A histidine sits midway along a beta strand of the target, a bacterial hydrogenase maturation protease. That strand, the loop after it and a neighbouring helix bearing leucines and acidic residues form the site for a nanobody binder. All structures and binding effects described here are computed predictions, not measurements.

Target sequence: MASDRVRLLALGNDLLADDAFGLLVAREARSALPDLDVVDAAAGGLGLLDLVLDADRLIVVDTLASRTAAPGTIHVVRDGEMQVAYGPSPHYTGLWEVLALGRALGLAVPKDVVIIAVEAADCTTVGGSMHPAVRGAVPEVVRLIGDLTTGR

Starting nanobody: QVQLQESGGGLVQAGDSLRLSCAASGRTSSILLMGWFRQAPGKEREFVAASALRNYYADSVKGRFTISRNNAKNTVYLQMNSLKPEDTAVYYCVASTTMVINKPPSEKDVPYWGQGTQVTVSS

Computed backbone of the complex, before any changes:
């Protein structure tokens, strides 16, 4: 009955090649994990505040263009450490600012935030297709999400 | 900002078991991965095992070594069974705030290291 409420926040934009990855993961996760609370959004910033409240664990799926690994590489990061490890990302740059704001306002922010970021080849080409290695990461990311919803 | 302290190393005979421990202190809330590397004399550091969202092992130790973790104490353990002379090395506790799925961490991807503890396995 009482259990941690887990939410998947999938970030992405269908128009920008590999930037659609999170949305594809959200679609596959809804099918494979039908009880999972899944929310998708096109961009970050303060608009994320309402999307992160009232979950105990937040799993964020996004792309990363660090150029430090091959496309399709799956990085996992705890909140607050993404910028140190990989530099800024347009989608999650404001995420911990949003979480910090929610805490300062006394809102019900998640106590556990995990970011799954897939290395992208191209997040800028309008109408571009997803790189095969990036698309190929979807099943493993969905499996990882499943593990995180049942593991503690 | 993270300090790591190993313990449990020593001299044992081939076939024996040994348990290493490593306690983390400092800014431990951001640690995702804790694990072990080792360096034998004249060799480069090599990955041994890591505990994060999943447990990972080098092929050379699978089935013989078991990693476990107590998050409340910020402590990782390495149970080493069926030890061989080839396991002789300095064992380093490591920690990271990131990981890459299905790949063992490389030395460059792990920012926090302990001082090391010697394990010697005589034949």
């Amino acid at each position: 009955m009482a259990s941690d409420r887990v939410r998947l926040l999938a970030l992405g934009n269908d128009l920008l090649a590999d930037d659609a990855f999170g949305l594809l993961v959200a679609r596959e996760a809804r099918s494979a994990l039908p009880d999972l609370d899944v929310v998708d959004a096109a961009a970050g910033g303060l608009g994320l505040l309402d999307l992160v409240l009232d979950a105990d664990r937040l799993i964020v799926v996004d792309t990363l263009a660090s150029r430090t690994a091959a496309p399709g590489t799956i990085h996992v990061v705890r909140d607050g450490e993404m910028q140190v490890a990989y530099g800024p990302s347009p989608h999650y740059t404001g995420l911990w600012e949003v979480l910090a704001l929610g805490r300062a306002l006394g809102l019900a922010v998640p106590k556990d935030v995990v970011i799954i970021a897939v290395e992208a080849a191209d997040c800028t080409t309008v109408g571009g297709s997803m790189h095969p290695a990036v698309r190929g990461a979807v099943p493993e990311v969905v499996r990882l999400i499943g593990d995180l919803t049942t593991g503690r | 900002q993270v300090q790591l302290q190993e313990s449990g190393g020593g001299l044992v005979q081939a076939g024996d078991s040994l348990r290493l421990s490593c306690a983390a202190s400092g800014r431990t809330s951001s640690i995702l991965l804790m694990g072990w590397f080792r360096q034998a004399p004249g060799k480069e550091r090599e990955f041994v095992a890591a505990s994060a969202l999943r447990n990972y092992y080098a092929d050379s130790v699978k089935g013989r070594f078991t990693i476990s973790r107590n998050n409340a104490k910020n402590t990782v353990y390495l149970q080493m069974n069926s030890l061989k002379p080839e396991d002789t090395a300095v064992y380093y506790c490591v920690a990271s705030t990131t990981m890459v799925i299905n790949k063992p961490p490389s030395e460059k991807d792990v920012p926090y290291w302990g001082q090391g503890t010697q394990v010697t396995v005589s034949s």

Numbering is sequential along each chain, not an antibody scheme. Initially, binder Met99 and Ile101 in CDR3 form backbone hydrogen bonds with target Val76 and Ile74. CDR2 meets the helix, and CDR1 reaches the loop. Each trial mutates the incumbent, the best design so far.

## Trial 1: CDR1 and CDR3

With Ser30Asp + Leu32Gln + Thr97Asn + Thr98Leu, the modelled interface deteriorates, and the starting design stays. The variant cannot be placed reliably. Beforehand, binder Ser30 and Thr97 touch target Glu81, Leu32 meets target Val76 and Arg78, and Thr98 meets target Val77 and Tyr86. Repulsion near Glu81 or lost nonpolar contact could contribute, but no mutation is isolated.

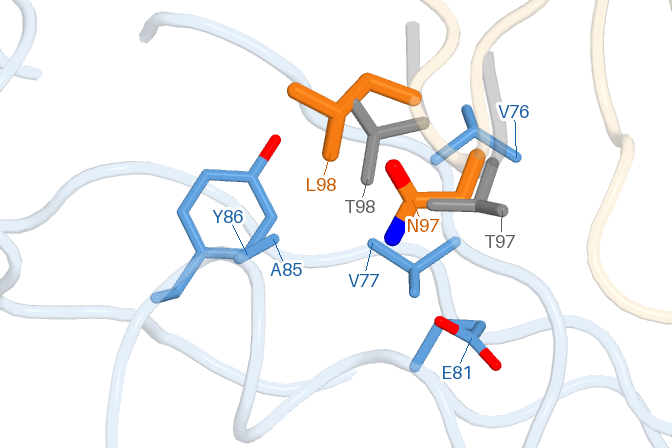
Thr98Leu and Thr97Asn overlaid on the earlier pose near target Val77, Glu81 and Tyr86, with old side chains gray, new ones orange and target residues blue. In every panel, a dashed line is a polar contact in that particular model; the description keeps to bonds found in a majority of the models.

## Trial 2: Position 103

Lys103Glu is predicted to improve binding and is carried forward. The CDR3 lysine has no lasting target contact, and the glutamate only grazes target Thr73. Elsewhere, binder Arg27 moves its salt bridge from target Glu81 to Asp79, Ser30 follows, and Thr97 leaves Glu81. The local contact does not explain the gain.

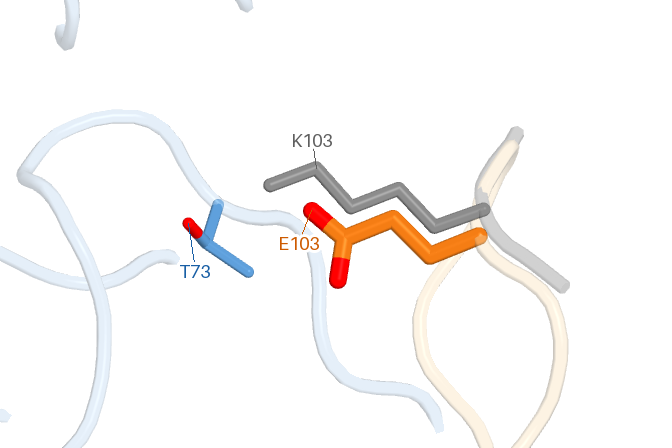
Lys103Glu beside target Thr73.

## Trial 3: CDR1 and CDR3

Arg27Asn + Ser30Tyr + Met99Tyr + Val100Asn is predicted to impair binding severely and is dropped. No dependable pose emerges. Asparagine cannot keep the salt bridge from binder Arg27 to target Asp79, and at position 100 it makes the contact with target Thr73 polar. The tyrosines add bulk near target Asp79 and Val76. Any of these might be responsible.

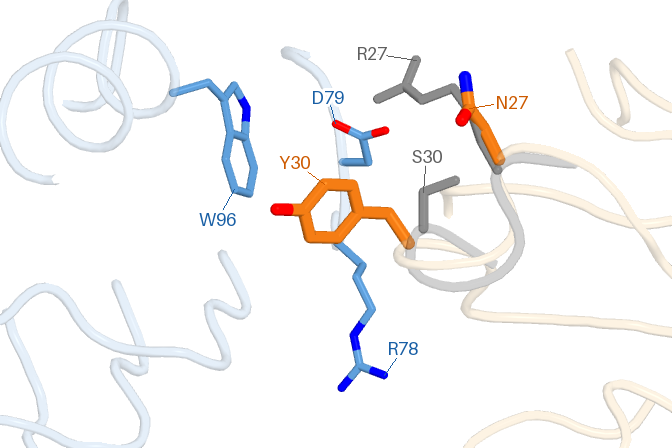
Ser30Tyr and Arg27Asn overlaid on the earlier pose near target Arg78, Asp79 and Trp96.

## Trial 4: Positions 98 and 100

With Thr98Tyr + Val100Ile, the modelled interface improves, and both mutations are kept. Binder Thr98 touches target Val77 and Met82, whereas tyrosine hydrogen-bonds to target His75 and lies against His75, Val77, Val84 and Tyr86. Binder Ile100 retains target Thr73 and adds His75. The larger side chains probably cover the strand better, though their shares are unresolved. Binder Leu32 also gains target Arg78, while Ser30 loses target Asp79.

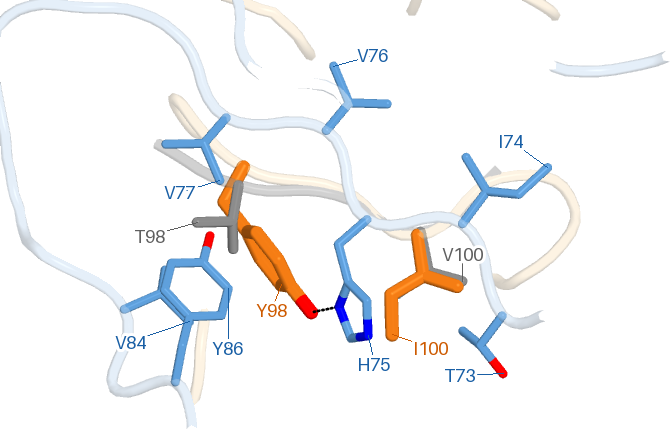
Thr98Tyr and Val100Ile with target Thr73, His75, Val77, Val84 and Tyr86.

## Trial 5: Position 53

Leu53Phe is predicted to improve binding and joins the incumbent. The CDR2 leucine by now reaches only target Leu144. Phenylalanine spans target Val76, Leu144 and Leu148, with a backbone hydrogen bond to target Arg152. Its ring seems to fill the nonpolar patch between strand and helix. Binder Thr97 also picks up target Asp79.

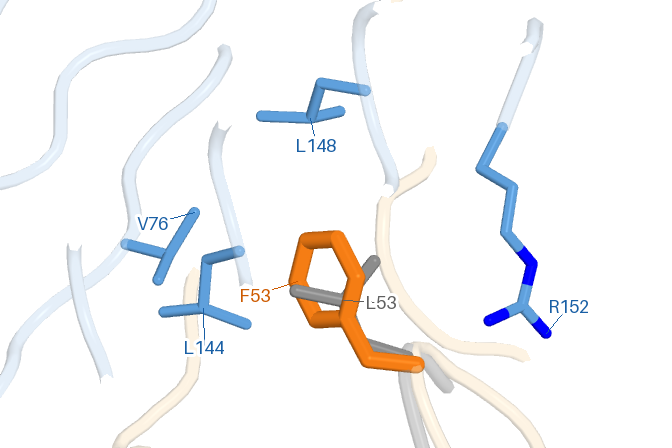
Leu53Phe among target Val76, Leu144, Leu148 and Arg152.

## Trial 6: Positions 32 and 98

The modelled interface deteriorates sharply under Leu32Phe + Tyr98Asp.

Correction of order aside, the incumbent stands, and the variant has no trustworthy placement. Binder Leu32 normally rests on target Val76, Val77 and Arg78, where a ring may be too bulky. Aspartate at 98 removes the ring covering target His75, Val77 and Met82 and brings charge to a largely nonpolar surface.

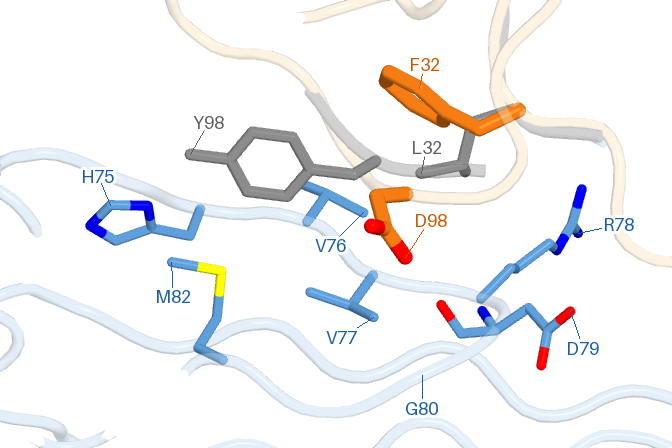
Tyr98Asp and Leu32Phe overlaid on the earlier pose along target His75 to Gly80 and Met82.

## Trial 7: Position 98

Tyr98Trp is predicted to impair binding, so tyrosine stays. Tryptophan keeps target Val77 but loses Met82 and His75, including the hydrogen bond. Aromatic bulk alone appears insufficient; the shape and hydroxyl of tyrosine probably suit the histidine.

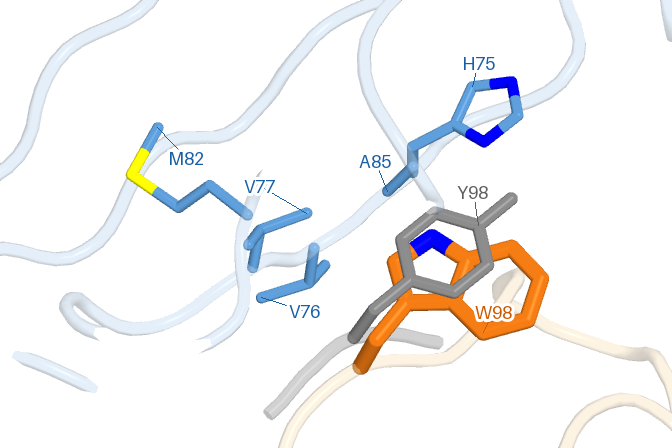
Tyr98Trp near target His75, Val77 and Met82.

## Trial 8: Positions 27 and 53

Arg27His + Phe53Glu is predicted to impair binding greatly, and neither is retained. The variant's pose is uncertain. Histidine, shorter and mostly neutral, is unlikely to preserve the salt bridge to target Asp79. Glutamate would put a charge against target Val76, Leu144 and Leu148, which offer little compensation for shedding its water.

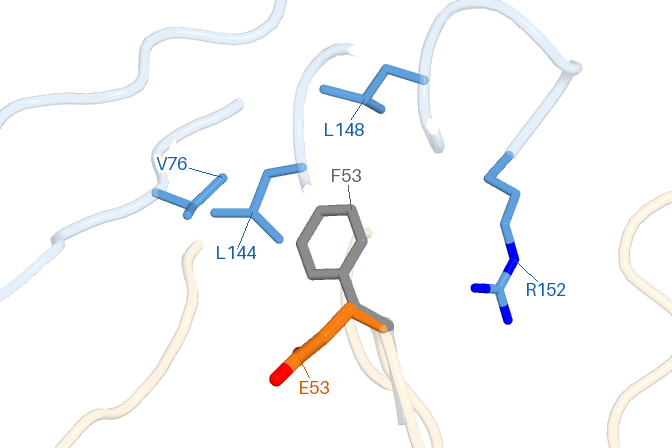
Phe53Glu overlaid on the earlier pose near target Val76, Leu144 and Leu148.

## Trial 9: Position 100

After Ile100Phe, the modelled interface deteriorates badly, and isoleucine remains. It lies across target Thr73 and His75, while the phenylalanine variant finds no reliable pose. Since valine and isoleucine both fit, the ring may be too large, or beta branching may help hold CDR3 extended.

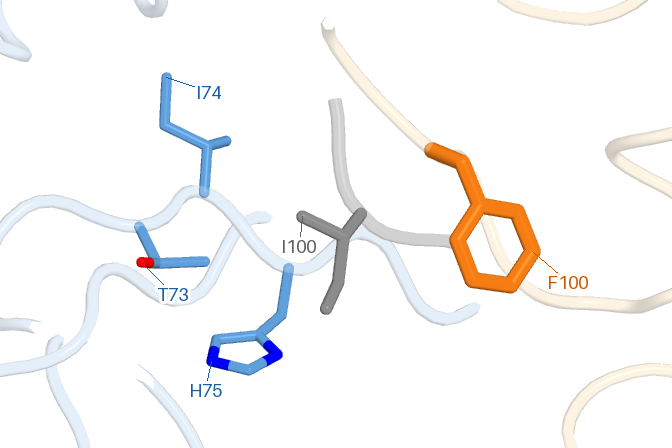
Ile100Phe overlaid on the earlier pose beside target Thr73, Ile74 and His75.

## Trial 10: Position 102

Asn102Arg is predicted to impair binding heavily and is discarded. The CDR3 asparagine only brushes target Glu140. Arginine might seem a natural partner for that acid, yet the complex cannot be modelled with confidence. So light an original contact does not explain so large a loss.

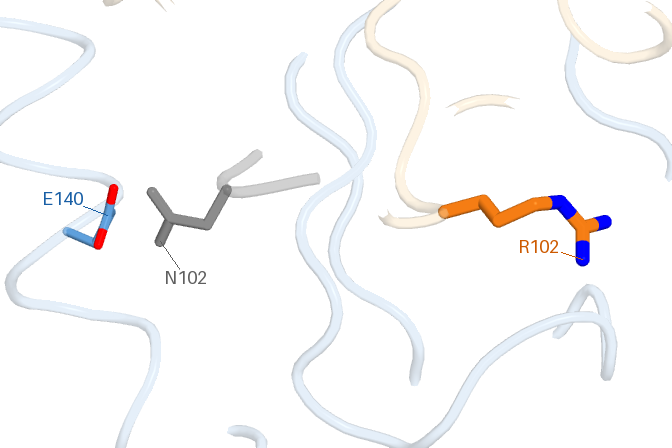
Asn102Arg overlaid on the earlier pose beside target Glu140.

## Trial 11: CDR2 and CDR3

With Arg54Ser + Ser96Ala + Ser106Glu + Pro111Asn, the modelled interface improves, and all four are carried forward. Binder Arg54 by now merely skims target Glu140, and none of the new residues holds a target contact. Binder Thr97 loses target Asp79, and Tyr98 loses target Met82. The contacts leave this gain unexplained; loop shape or overall charge may matter.

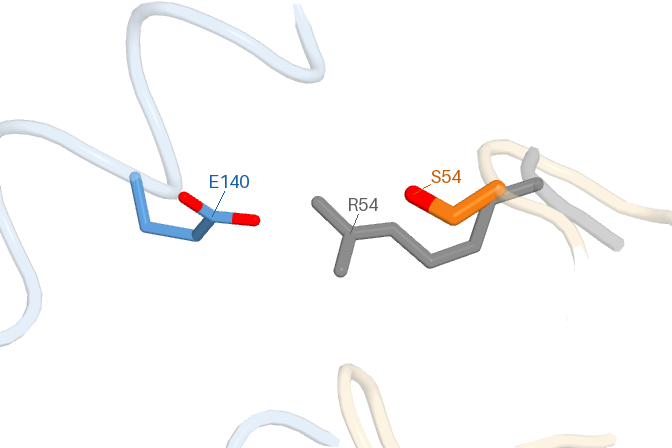
Arg54Ser near target Glu140.

## Trial 12: Position 30

Ser30Arg is predicted to impair binding, leaving the incumbent unchanged. The CDR1 serine lightly touches target Arg78 and Asp79. Arginine extends those glancing contacts to target Gly80 and Glu81 but forms no salt bridge, perhaps leaving nothing to offset its charge near Arg78.

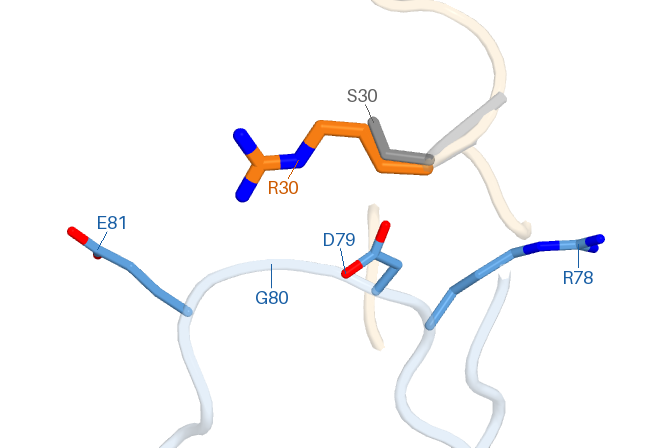
Ser30Arg beside target Arg78, Asp79, Gly80 and Glu81.

## Trial 13: CDR2 and CDR3

Under Ala52Ser + Phe53Leu + Tyr98Thr + Ile100Val, the modelled interface deteriorates steeply, and the set is rejected. Binder Leu53 keeps target Leu144 and gains a backbone hydrogen bond to Arg152, but loses Val76 and Leu148. Binder Thr98 gives up target His75 and Tyr86. Val100 keeps both its partners, and position 52 has none either way. Lost coverage at 53 and 98 is a plausible cause, though not an isolated one.

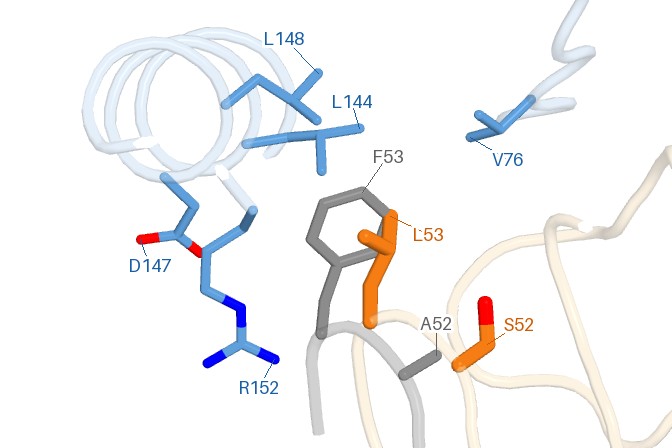
Phe53Leu and Ala52Ser near target Val76, Leu144, Leu148 and Arg152.

## Trial 14: Positions 29 and 52

Ser29Arg + Ala52Ile is predicted to impair binding strongly and is set aside. Binder residue 29 keeps its backbone hydrogen bond to target Arg78 and adds contact with target Lys111, while binder Ile31 gains a backbone hydrogen bond to Arg78. Position 52 still makes no stable contact. These gains do not account for the loss; isoleucine may crowd the nanobody's own loops.

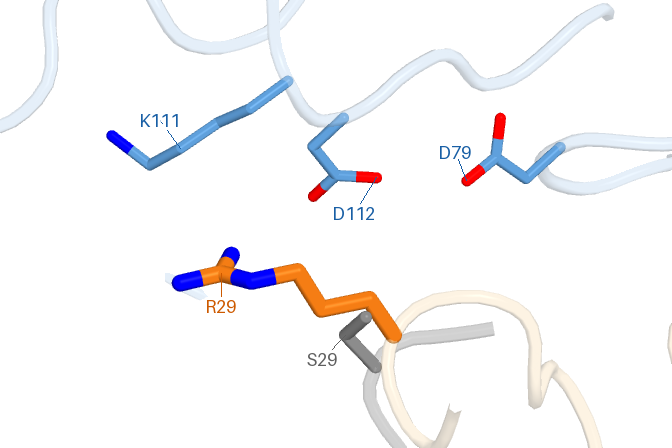
Ser29Arg near target Asp79, Lys111 and Asp112.

## Trial 15: Position 101

With Ile101Pro, the modelled interface deteriorates drastically, and the incumbent holds. Binder Ile101 pairs its backbone with target Ile74 and nestles among target Ile74, Val76, Glu140 and Leu144. Proline lacks an amide hydrogen and constrains the backbone, so disrupted strand pairing could explain why no convincing pose remains.

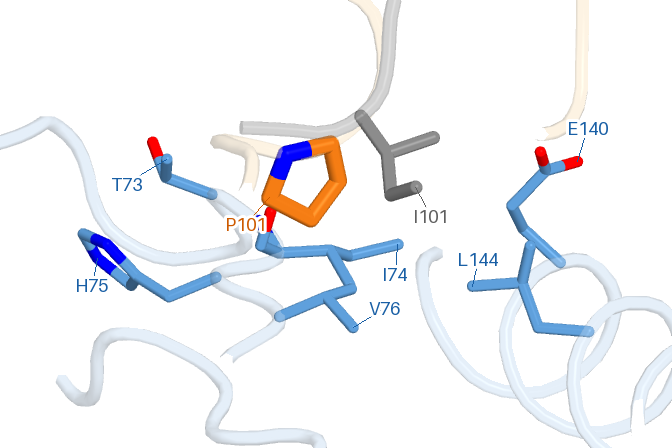
Ile101Pro overlaid on the earlier pose among target Ile74, Val76, Glu140 and Leu144.

## Trial 16: Position 53

Phe53Val is predicted to impair binding, so phenylalanine is kept. Valine retains target Leu144 and touches Asp147, but loses Val76 and Leu148. It appears too short to bridge strand and helix.

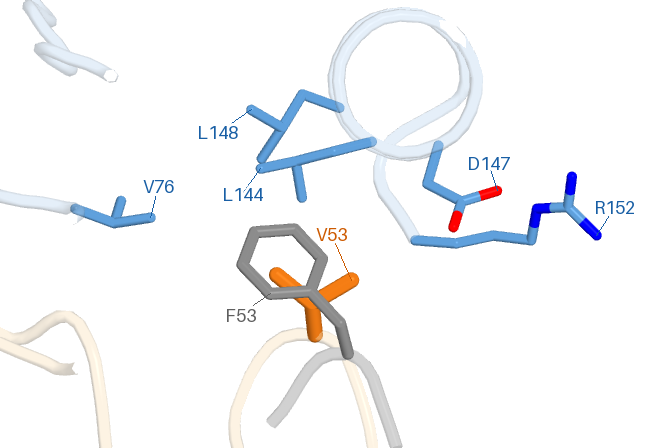
Phe53Val among target Val76, Leu144, Asp147 and Leu148.

## The resulting design

The overall best is the trial 11 design, predicted to bind far better than the start. It carries Leu53Phe + Arg54Ser + Ser96Ala + Thr98Tyr + Val100Ile + Lys103Glu + Ser106Glu + Pro111Asn.

Final nanobody: QVQLQESGGGLVQAGDSLRLSCAASGRTSSILLMGWFRQAPGKEREFVAASAFSNYYADSVKGRFTISRNNAKNTVYLQMNSLKPEDTAVYYCVAATYMIINEPPEEKDVNYWGQGTQVTVSS

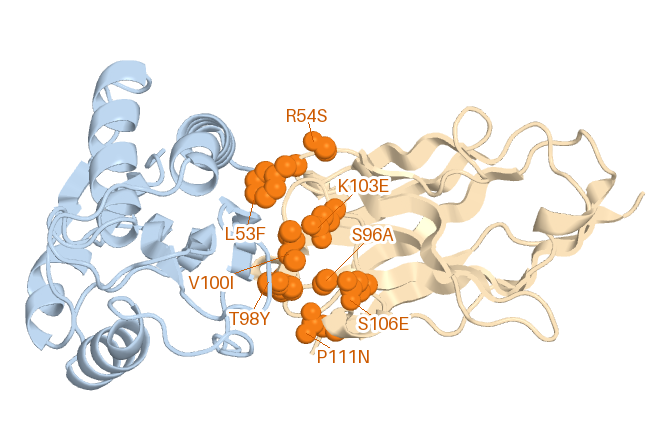
The final complex, with the target pale blue, the binder pale orange and side chains that differ from the start as orange spheres.

The predictions favor a CDR3 that pairs with the target strand. In the confidently modelled final interface, binder Thr97, Met99 and Ile101 bond backbone to backbone with target Arg78, Val76 and Ile74. Around this pairing, they favor tyrosine at 98 for target His75, a compact branched side chain at 100, isoleucine at 101, and phenylalanine at 53 across target Val76, Leu144 and Leu148. In CDR1, Leu32 adds nonpolar contact and Arg27 pairs with target Asp79.

The predictions disfavor proline at 101, phenylalanine at 100, tryptophan at 98 and a small side chain at 53. Acids at 53 or 98 also look unsuitable, though they appear only in combinations. Every variant adding arginine, at 29, 30 or 102, fares worse, while those removing Lys103 or Arg54 fare better, so nearby target acids are not sufficient reason to add positive charge.